A minibinder on the MOSC domain-containing protein of Lapillicoccus

The surface that the binder covers is a mixed one: a stretch of helix, parts of two strands, and several loops that expose backbone, oily side chains, a tryptophan and scattered acidic groups. It belongs to a MOSC domain-containing protein from Lapillicoccus, and the binder is a 64-residue minibinder. The structures and the outcomes below are all computed, so every effect on binding is a prediction and not a measurement.

Target sequence: MPPRCGRTAGRARGHYAADVASVTSILIYPDQGEPGQALESAGVGEEGLDGDRRKGAPVHLVAVADYVEAWPRANVVLDLEPEALSALIGRRLRIGDVELQVTGPAKSCPGVYADVPVPGTLGVGDEVEVGVPDPRA

Starting binder sequence: NDDEIDRLIEIIKKILRELHRFRRRNRSSRLSRLIRKIALILANLFQILAWLKRKKEKKDDDDQ

Modelled complex:
Amino acid sequence: MPPRCGRTAGRARGHYAADVASVTSILIYPDQGEPGQALESAGVGEEGLDGDRRKGAPVHLVAVADYVEAWPRANVVLDLEPEALSALIGRRLRIGDVELQVTGPAKSCPGVYADVPVPGTLGVGDEVEVGVPDPRA
Amino acid sequence: NDDEIDRLIEIIKKILRELHRFRRRNRSSRLSRLIRKIALILANLFQILAWLKRKKEKKDDDDQ
């Protein structure tokens, strides 16, 4: 095994809990006032999903029950309970190649916002892994 | 027409819920990939129907 410098700063790999949820839908909204587009997979950069309109928060996550009830213009629909999604605020998520930092609740609609510390690609069916709250203890 | 849109939305909601439940139980199969594609088609149809319902409700308010 190669020698280690004793730190893994900027990398949270191996500290994620498995299978708390999966992606049921990925949506972008290229044009205001038009229908959203559901995608099988999407590239996600620091400013949000490829093809999505730029907005204040790069990524908007929503629980499936809230999505079907309220139809928010959210980006990623997850198969977990709304309360469980709210409990992820402050946590780091990995979905496919993408890592998200959940920053807070959406203001006027269901779901939570997230920043994108690690860009990448995510897809429908990808599992959501949640970062351990204290990976450096 | 409005009743038909609402009925289609309810049918699609039920189908998406059932497909989602099935996918959770069968995540690693070839069938799961096929169901994912079917779910994609339905998700786009749901977007169109939801948009039409919002647009129609807005139009009715403006016309009144």
């Amino acid at each position: 095994m190669p020698p280690r410098c004793g730190r893994t700063a900027g990398r949270a790999r191996g500290h994620y809990a498995a299978d708390v949820a999966s992606v049921t839908s990925i949506l972008i909204y290229p044009d205001q006032g038009e229908p959203g587009q559901a995608l099988e997979s999407a590239g996600v950069g620091e400013e949000g999903l490829d093809g999505d309109r730029r907005k204040g928060a790069p990524v908007h996550l929503v629980a499936v029950a809230d999505y079907v009830e309220a139809w928010p213009r959210a980006n990623v629909v997850l198969d977990l309970e709304p309360e469980a999604l709210s409990a992820l605020i402050g946590r780091r998520l990995r979905i496919g190649d993408v890592e998200l930092q959940v920053t807070g609740p959406a203001k006027s609609c269901p779901g939570v916002y997230a920043d994108v510390p690690v860009p990448g690609t995510l897809g429908v069916g990808d599992e959501v892994e949640v970062g351990v709250p204290d990976p450096r203890a | 027409n409005d009743d038909e849109i609402d009925r289609l939305i309810e049918i699609i909601k039920k189908i998406l819920r059932e497909l989602h439940r099935f996918r959770r139980r069968n995540r690693s199969s070839r069938l799961s990939r096929l169901i994912r594609k079917i779910a994609l088609i339905l998700a786009n149809l749901f977007q169109i129907l939801a948009w039409l319902k919002r647009k129609k409700e807005k139009k009715d308010d403006d016309d009144q």

On the target, the helix contributes Val64, Ala65, Tyr67, Val68 and Glu69, with Trp71 in the loop just after it. Another loop runs from Gln32 to Glu40, and Asp79, Val124 and Glu127 lie at the edges. Two binder helices face this surface. In helix 1, Lys13 reaches Val68 and Trp71, and His20 reaches Asp79. In helix 2, Leu40, Asn44, Phe46, Gln47 and Trp51 spread over the loop and Trp71. Each round mutates the best design so far, called the incumbent.

Q: What consequence do Ile9Val and Arg24Met in helix 1, with Lys37Phe and Leu40Asp in helix 2, have for binding to the target?

A: Binding is predicted to become weaker, so the starting design remains the incumbent. There, Ile9 packs on the target's Trp71, Lys37 forms a salt bridge with Glu40, and Leu40 packs on Ala38, Leu39 and Glu40. The model gives the variant no dependable placement, so its new contacts cannot be read. A likely factor is charge: Lys37Phe removes a positive partner for Glu40, while Leu40Asp adds a negative group beside it.

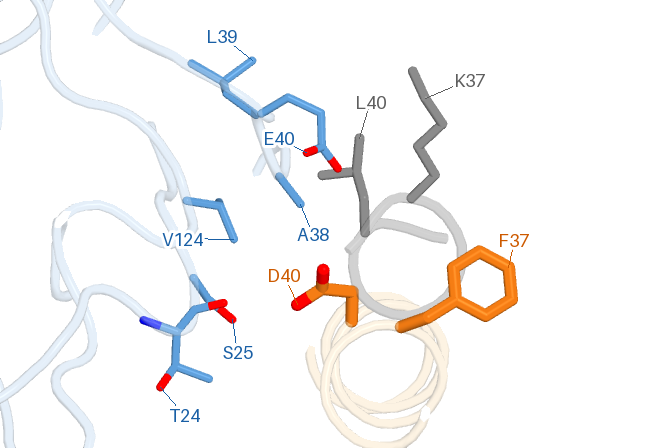
Binder mutations Leu40Asp and Lys37Phe near the target's Ala38, Leu39, Glu40 and Val124, with old side chains gray, new ones orange and target residues blue. These views use one predicted model apiece and draw its polar contacts as dashes; a bond that most other predictions lack is treated as absent in the text.

Q: Do Arg17Leu in helix 1 and Gln47Glu, Ile48Asp and Ala50Asn in helix 2 damage binding to the target?

A: They don't; predicted binding improves by a large margin, and all four mutations are carried forward. Arg17 has no steady contact, whereas Leu17 packs on the target's Val64, Ala65 and Val68. Glu47 keeps the hydrogen bonds of Gln47 to Tyr67 and the Gly36 backbone, and adds one to Trp71. Asn50 still packs on Trp71, while Asp48 only grazes Pro35. The whole pose shifts, so no single mutation can claim the gain, but an oily side chain at 17 plausibly suits its oily neighbors.

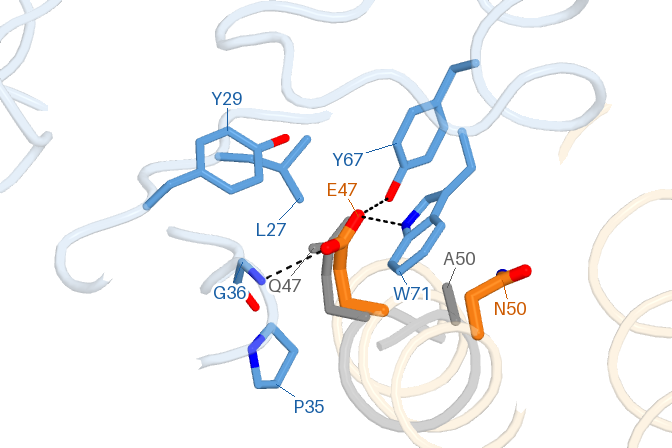
Binder mutations Gln47Glu and Ala50Asn near the target's Gly36, Tyr67 and Trp71.

Q: Are Asn44Gln and Lys55Glu, both in helix 2, tolerated without loss of affinity?

A: Yes, and predicted affinity even improves, so both join the incumbent. Asn44 packs on the target's Ala38 and hydrogen-bonds to its backbone. Gln44 does the same and also bonds to the backbone of Gly36, perhaps because its side chain is longer. Position 55 has no steady target contact before or after, though its change of charge cannot be ruled out as a contributor.

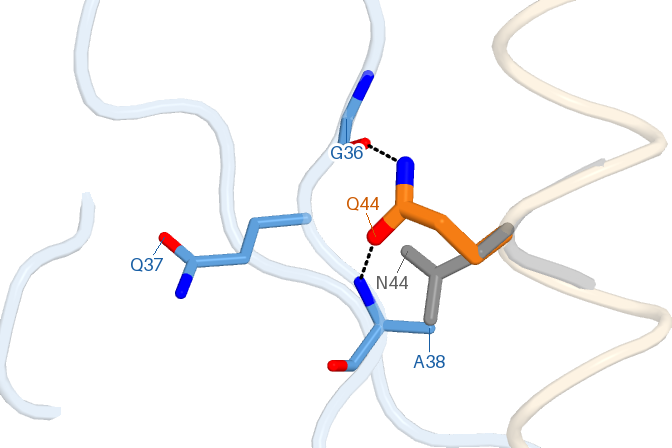
Binder mutation Asn44Gln near the target's Gly36, Gln37 and Ala38.

Q: Should Leu40Phe with Phe46Leu, both in helix 2, be considered a gain-of-binding variant?

A: No, it loses binding, and by a wide margin in the prediction; the incumbent stays. In the incumbent, Leu40 packs on the target's Ala38, Leu39 and Glu40, and Phe46 packs on Tyr67, Val68 and Trp71. The variant has no reliable modelled pose. Both positions stay oily, so size and shape may matter here: a bulkier ring goes in at 40 and an aromatic ring disappears at 46.

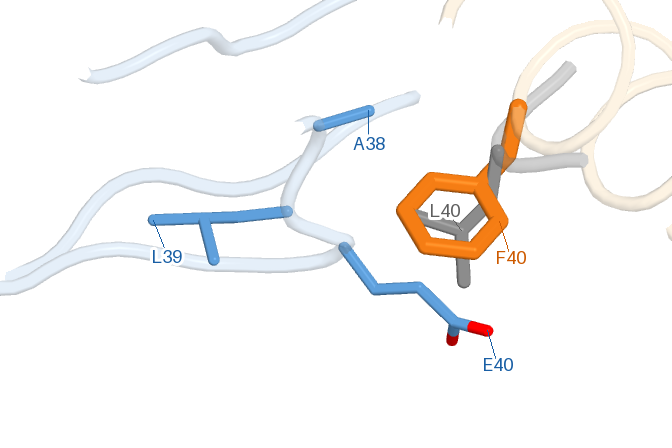
Binder mutation Leu40Phe near the target's Ala38, Leu39 and Glu40.

Q: What consequence do Leu17Gln and Arg23Leu in helix 1, with Ala43Met and Gln44Asn in helix 2, have for binding?

A: Predicted binding becomes weaker, and the incumbent stands. Gln17 loses the packing on the target's Val64, Ala65 and Val68. Leu23 loses Arg23's hydrogen bond to Ser22 and salt bridge with Asp79, although the binder's Arg24 picks up a salt bridge with Asp79. Asn44 gives up the Gly36 bond. Met43 gains packing on Ser25 and Tyr67, which evidently does not make up for the rest.

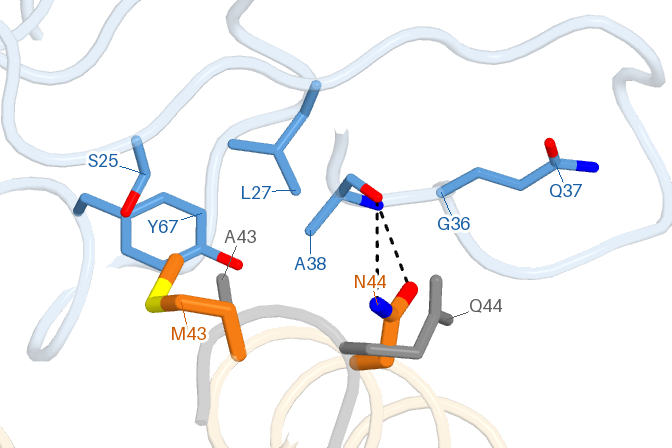
Binder mutations Gln44Asn and Ala43Met near the target's Ser25, Gly36, Ala38 and Tyr67.

Q: Do Arg24Gln in helix 1 and Asp48Gly in helix 2 damage binding to the target?

A: They do; predicted binding suffers, and neither is kept. The contacts explain little. Arg24 lies only loosely against the target's Asp19 and Asp79, and Gln24 is just as loose against Asp79. Position 48 grazes Pro35 either way, and the binder's His20 even gains packing on Val64. One possible reason is the loss of a positive charge near acidic residues; another is that glycine tends to loosen a helix.

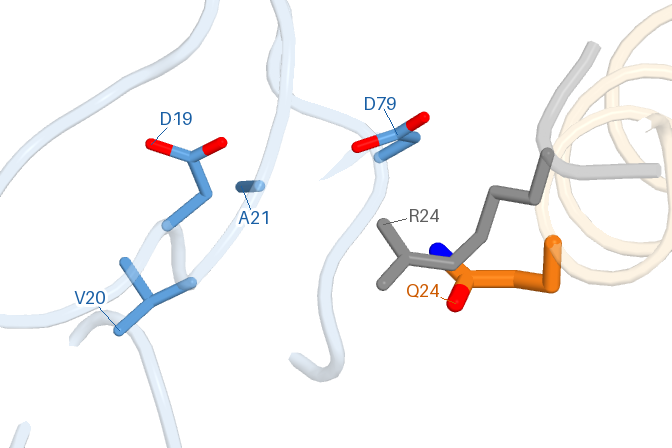
Binder mutation Arg24Gln near the target's Asp19, Val20, Ala21 and Asp79.

Q: Are Arg23Leu in helix 1 and Ala39Val, Leu40Ala and Gln44Glu in helix 2 tolerated without loss of affinity?

A: No, predicted affinity drops heavily, and the incumbent is unchanged. Leu23 again lacks the bonds to the target's Ser22 and Asp79. Ala40 keeps only a light touch on Ala38, and Glu44 loses its hydrogen bonds to the backbone of Gly36 and Ala38. Val39 stays marginal. New contacts from the binder's His20 and Arg24 do not compensate. Shrinking Leu40 probably leaves too little oily surface over the loop, though the mutations cannot be separated.

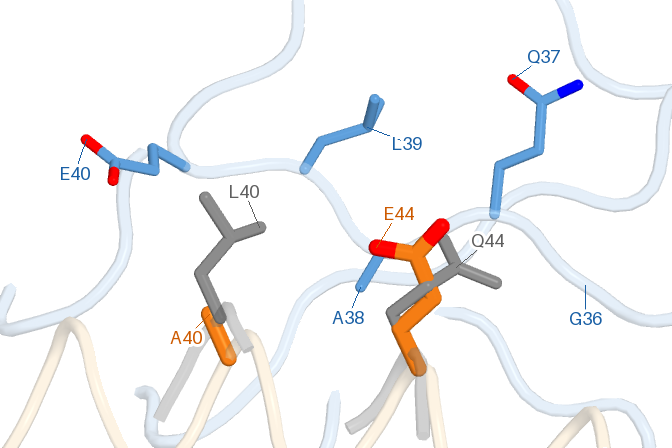
Binder mutations Leu40Ala and Gln44Glu near the target's Gly36, Ala38, Leu39 and Glu40.

Q: Should Arg23Met in helix 1, combined with Leu40Phe, Glu47Asn and Asn50Gln in helix 2, be considered a gain-of-binding variant?

A: No, it loses binding, with a large predicted drop, so nothing is carried forward. The incumbent's Glu47 packs on the target's Leu27, Gly36 and Trp71 and hydrogen-bonds to Tyr67, Trp71 and the Gly36 backbone; Asn50 packs on Trp71. No trustworthy pose emerges for the variant, so the fate of these contacts is unknown. Losing the charges of Arg23 and Glu47 together may contribute.

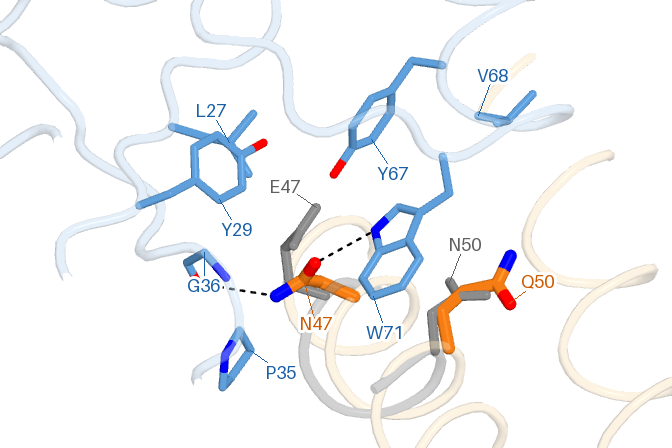
Binder mutations Glu47Asn and Asn50Gln near the target's Gly36, Tyr67, Val68 and Trp71.

Q: What consequence do Phe46Leu and Asn50Phe, neighbors in helix 2, have for binding?

A: Binding becomes much weaker in the prediction, and the incumbent stays. Phe46 packs on the target's Tyr67, Val68 and Trp71; Leu46 merely grazes the first two and misses Trp71. Phe50 still packs on Trp71, yet the binder's Glu47 loses its contacts with that residue. The aromatic ring at 46 seems well matched to this aromatic patch, and a ring at 50 does not appear to replace it.

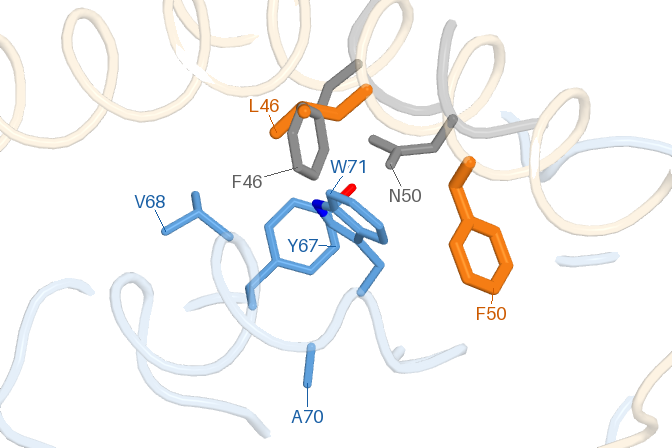
Binder mutations Phe46Leu and Asn50Phe near the target's Tyr67, Val68 and Trp71.

Q: Do Leu16Phe in helix 1 and Glu47Asp in helix 2 damage binding to the target?

A: They do; predicted binding suffers badly, and the incumbent holds. Phe16 actually broadens its packing, from the target's Val68 to Thr24, Val64 and Val68, while the binder's Leu17 loses Ala65. Asp47 keeps its negative charge and most of its contacts but loses the hydrogen bond to Tyr67, perhaps because it is shorter. Which mutation does more harm is not resolved.

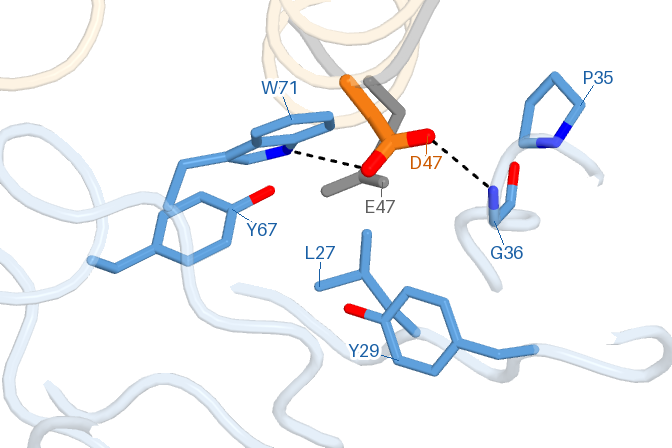
Binder mutation Glu47Asp near the target's Leu27, Gly36, Tyr67 and Trp71.

Q: Are Leu17Phe and Arg24Lys, both in helix 1, tolerated without loss of affinity?

A: No, some affinity is lost in the prediction, and both are dropped. Phe17 still packs on the target's Val64 and Ala65 but no longer on Val68. Lys24 keeps the positive charge and, like Arg24, has only light contact near Asp79. The larger ring at 17 may fit this oily patch less well than leucine does.

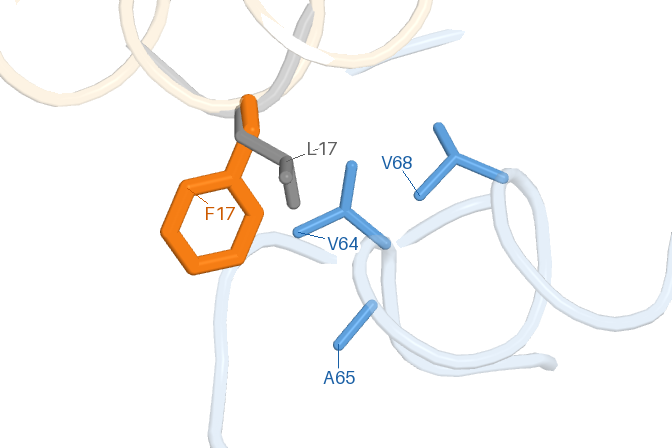
Binder mutation Leu17Phe near the target's Val64, Ala65 and Val68.

Q: Should Arg23Glu in helix 1 with Asn50Ser in helix 2 be considered a gain-of-binding variant?

A: No, it loses binding according to the prediction, and the incumbent remains. Glu23 gives up the hydrogen bond to the target's Ser22 and the salt bridge with Asp79, leaving a faint touch on Gly125. Ser50 still packs on Trp71. The binder's Lys13 and Arg24 gain polar contacts with Val68 and Asp79, without rescuing the result. Placing a negative charge near Asp79 is a plausible cause.

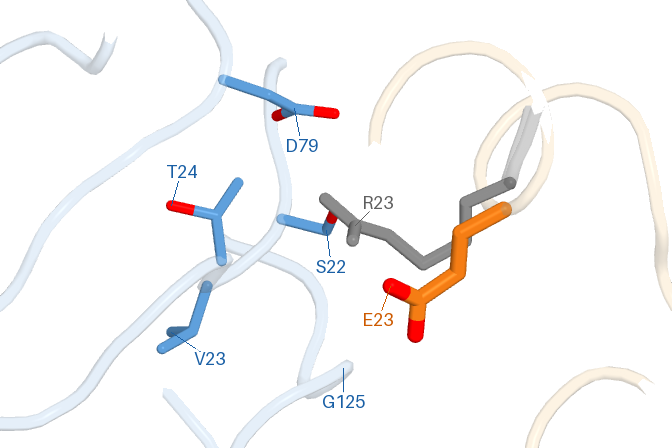
Binder mutation Arg23Glu near the target's Ser22, Asp79 and Gly125.

Q: What consequence do Lys13Asn in helix 1 and Arg36Leu in helix 2 have for binding?

A: Binding is predicted to become far weaker, so neither mutation is kept. The visible contact changes are modest: Asn13 still packs on the target's Val68, Leu36 keeps Val124 but loses Gly125, and the binder's Leu17 loses Ala65. These hardly account for so large a drop. Both mutations remove a positive charge from a binder that faces several acidic target residues, which may be part of the answer.

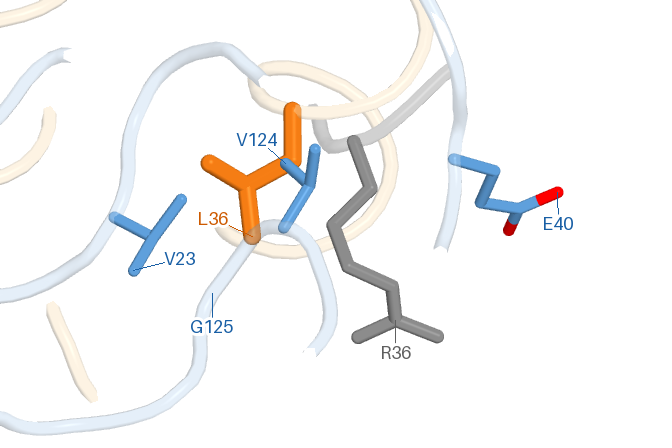
Binder mutation Arg36Leu near the target's Val23, Glu40, Val124 and Gly125.

Q: Do Arg36Tyr, Ala43Pro, Phe46Ile and Glu47Lys, all in helix 2, damage binding to the target?

A: They do; the predicted loss is large, and the incumbent stays. It relies on Arg36 against the target's Val124 and Gly125, Phe46 against Tyr67, Val68 and Trp71, and Glu47 against Gly36, Tyr67 and Trp71. The variant's pose is too uncertain to show what replaces them. Proline commonly disrupts a helix, so Ala43Pro could disturb all these neighbors at once, but the other mutations may hurt too.

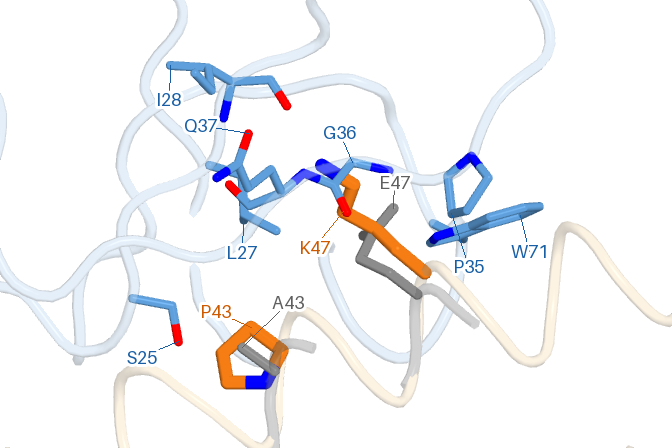
Binder mutations Glu47Lys and Ala43Pro, laid onto the earlier design's pose, near the target's Ser25, Leu27, Gly36 and Trp71.

Q: Are Asp6Ser and Leu16Ile, both in helix 1, tolerated without loss of affinity?

A: Yes, and predicted affinity improves, so both are carried forward. Ile16 packs on the target's Val68 just as Leu16 does, and position 6 has no steady contact either way. The visible gain is elsewhere: the binder's Arg24 now packs on Asp79 and hydrogen-bonds to its backbone, while Leu17 loses Ala65. Swapping one oily residue for another of equal size may allow a small resettling, but the contacts do not show which mutation is responsible.

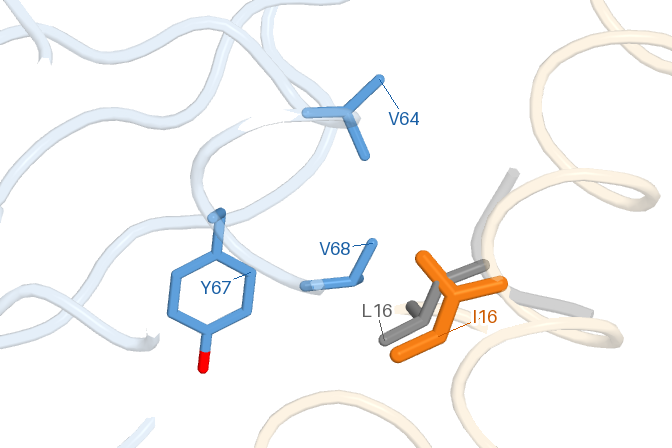
Binder mutation Leu16Ile near the target's Val64, Tyr67 and Val68.

Q: Should Arg36Lys with Ala39Ile, both in helix 2, be considered a gain-of-binding variant?

A: No, it loses binding in the prediction, and the incumbent remains. Lys36 looks adequate by itself: it packs on the target's Val124 as Arg36 does and adds a hydrogen bond to that residue's backbone. Ile39 brushes Thr24 and Ser25, much like Ala39. The binder's Arg24 loses its packing on Asp79. Extra bulk at 39 may be unwelcome, but the contacts leave the result largely unexplained.

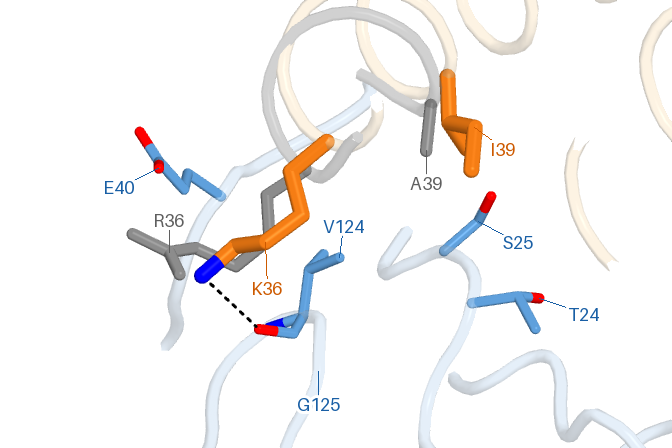
Binder mutations Arg36Lys and Ala39Ile near the target's Thr24, Ser25, Val124 and Gly125.

Q: What consequence do Lys13Ala, Leu17Ile and Arg23Glu in helix 1, with Glu47Leu in helix 2, have for binding?

A: Predicted binding becomes far weaker, and all four are dropped. Ala13 loses the salt bridge with the target's Glu69, Ile17 loses Val64 and Val68, and Glu23 loses its hydrogen bonds to Ser22 and the Gly125 backbone. Leu47 packs along the loop from Leu27 to Ala38 but loses every polar link to Gly36, Tyr67 and Trp71. An oily side chain cannot replace those hydrogen bonds, a likely part of this broad failure.

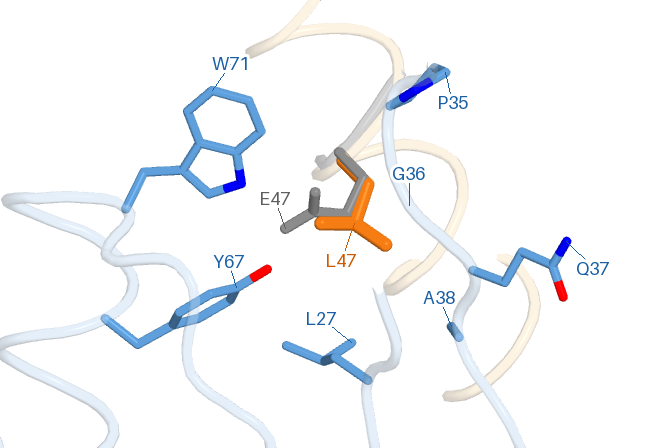
Binder mutation Glu47Leu near the target's Leu27, Gly36, Ala38, Tyr67 and Trp71.

Q: Do Ile12Ala in helix 1 and Lys56Leu in helix 2 damage binding to the target?

A: They don't; predicted binding is about the same, and with no improvement the incumbent stays. Neither position has a steady target contact before or after. The binder's Arg23 gains a salt bridge with the target's Asp79, yet this brings no clear benefit. Side chains that do not meet the target have little direct means of changing the interface, which fits the result.

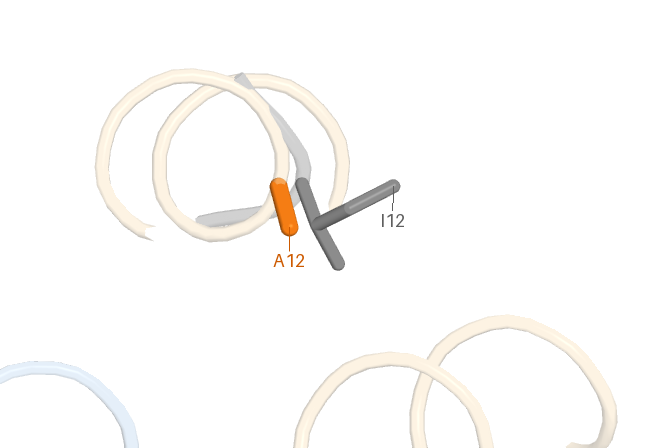
Binder mutation Ile12Ala, with no target residue close enough to be drawn.

The best design overall is therefore the incumbent set by Asp6Ser and Leu16Ile, which also carries Arg17Leu, Asn44Gln, Gln47Glu, Ile48Asp, Ala50Asn and Lys55Glu. It is predicted to bind far better than the starting design.

Final binder sequence: NDDEISRLIEIIKKIILELHRFRRRNRSSRLSRLIRKIALILAQLFEDLNWLKREKEKKDDDDQ

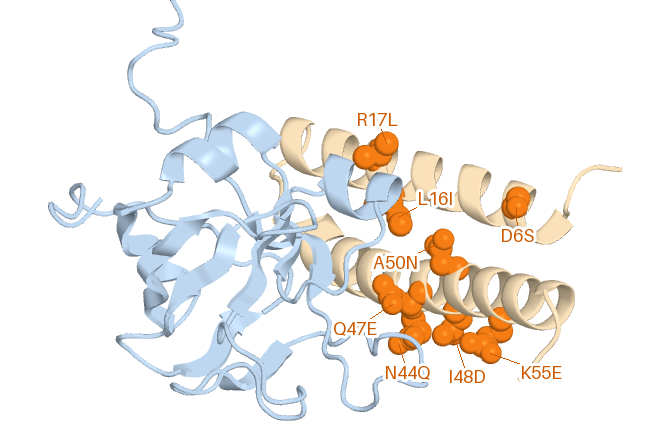
The whole final complex, with the target pale blue, the binder pale orange, and the side chains that differ from the start shown as orange spheres.

What does this target want from a binder? The predictions favor oily side chains of the right size in the middle of helix 1: leucine at 17, against the target's Val64 and Val68, and isoleucine or leucine at 16, against Val68. In helix 2 they favor leucine at 40, over Ala38 and Leu39, and phenylalanine at 46, against Tyr67, Val68 and Trp71. Every replacement tried at 40 or 46 belongs to a losing combination.

Polar side chains have their own places. Glutamine at 44 reaches the backbone of Gly36 and Ala38, and glutamate at 47 bonds to Gly36, Tyr67 and Trp71. Asparagine at 50 sits well on Trp71, though other residues pack there too. Positive side chains at 13, 23, 24 and 36 suit a surface that includes Glu69 and Asp79, but lysine in place of arginine at 24 or 36 appears only in losing combinations.

The predictions advise against acid at 23 or 40, an oily or positive side chain at 47, and proline at 43. Since mutations always arrive together, these remain leanings rather than proven rules for single positions.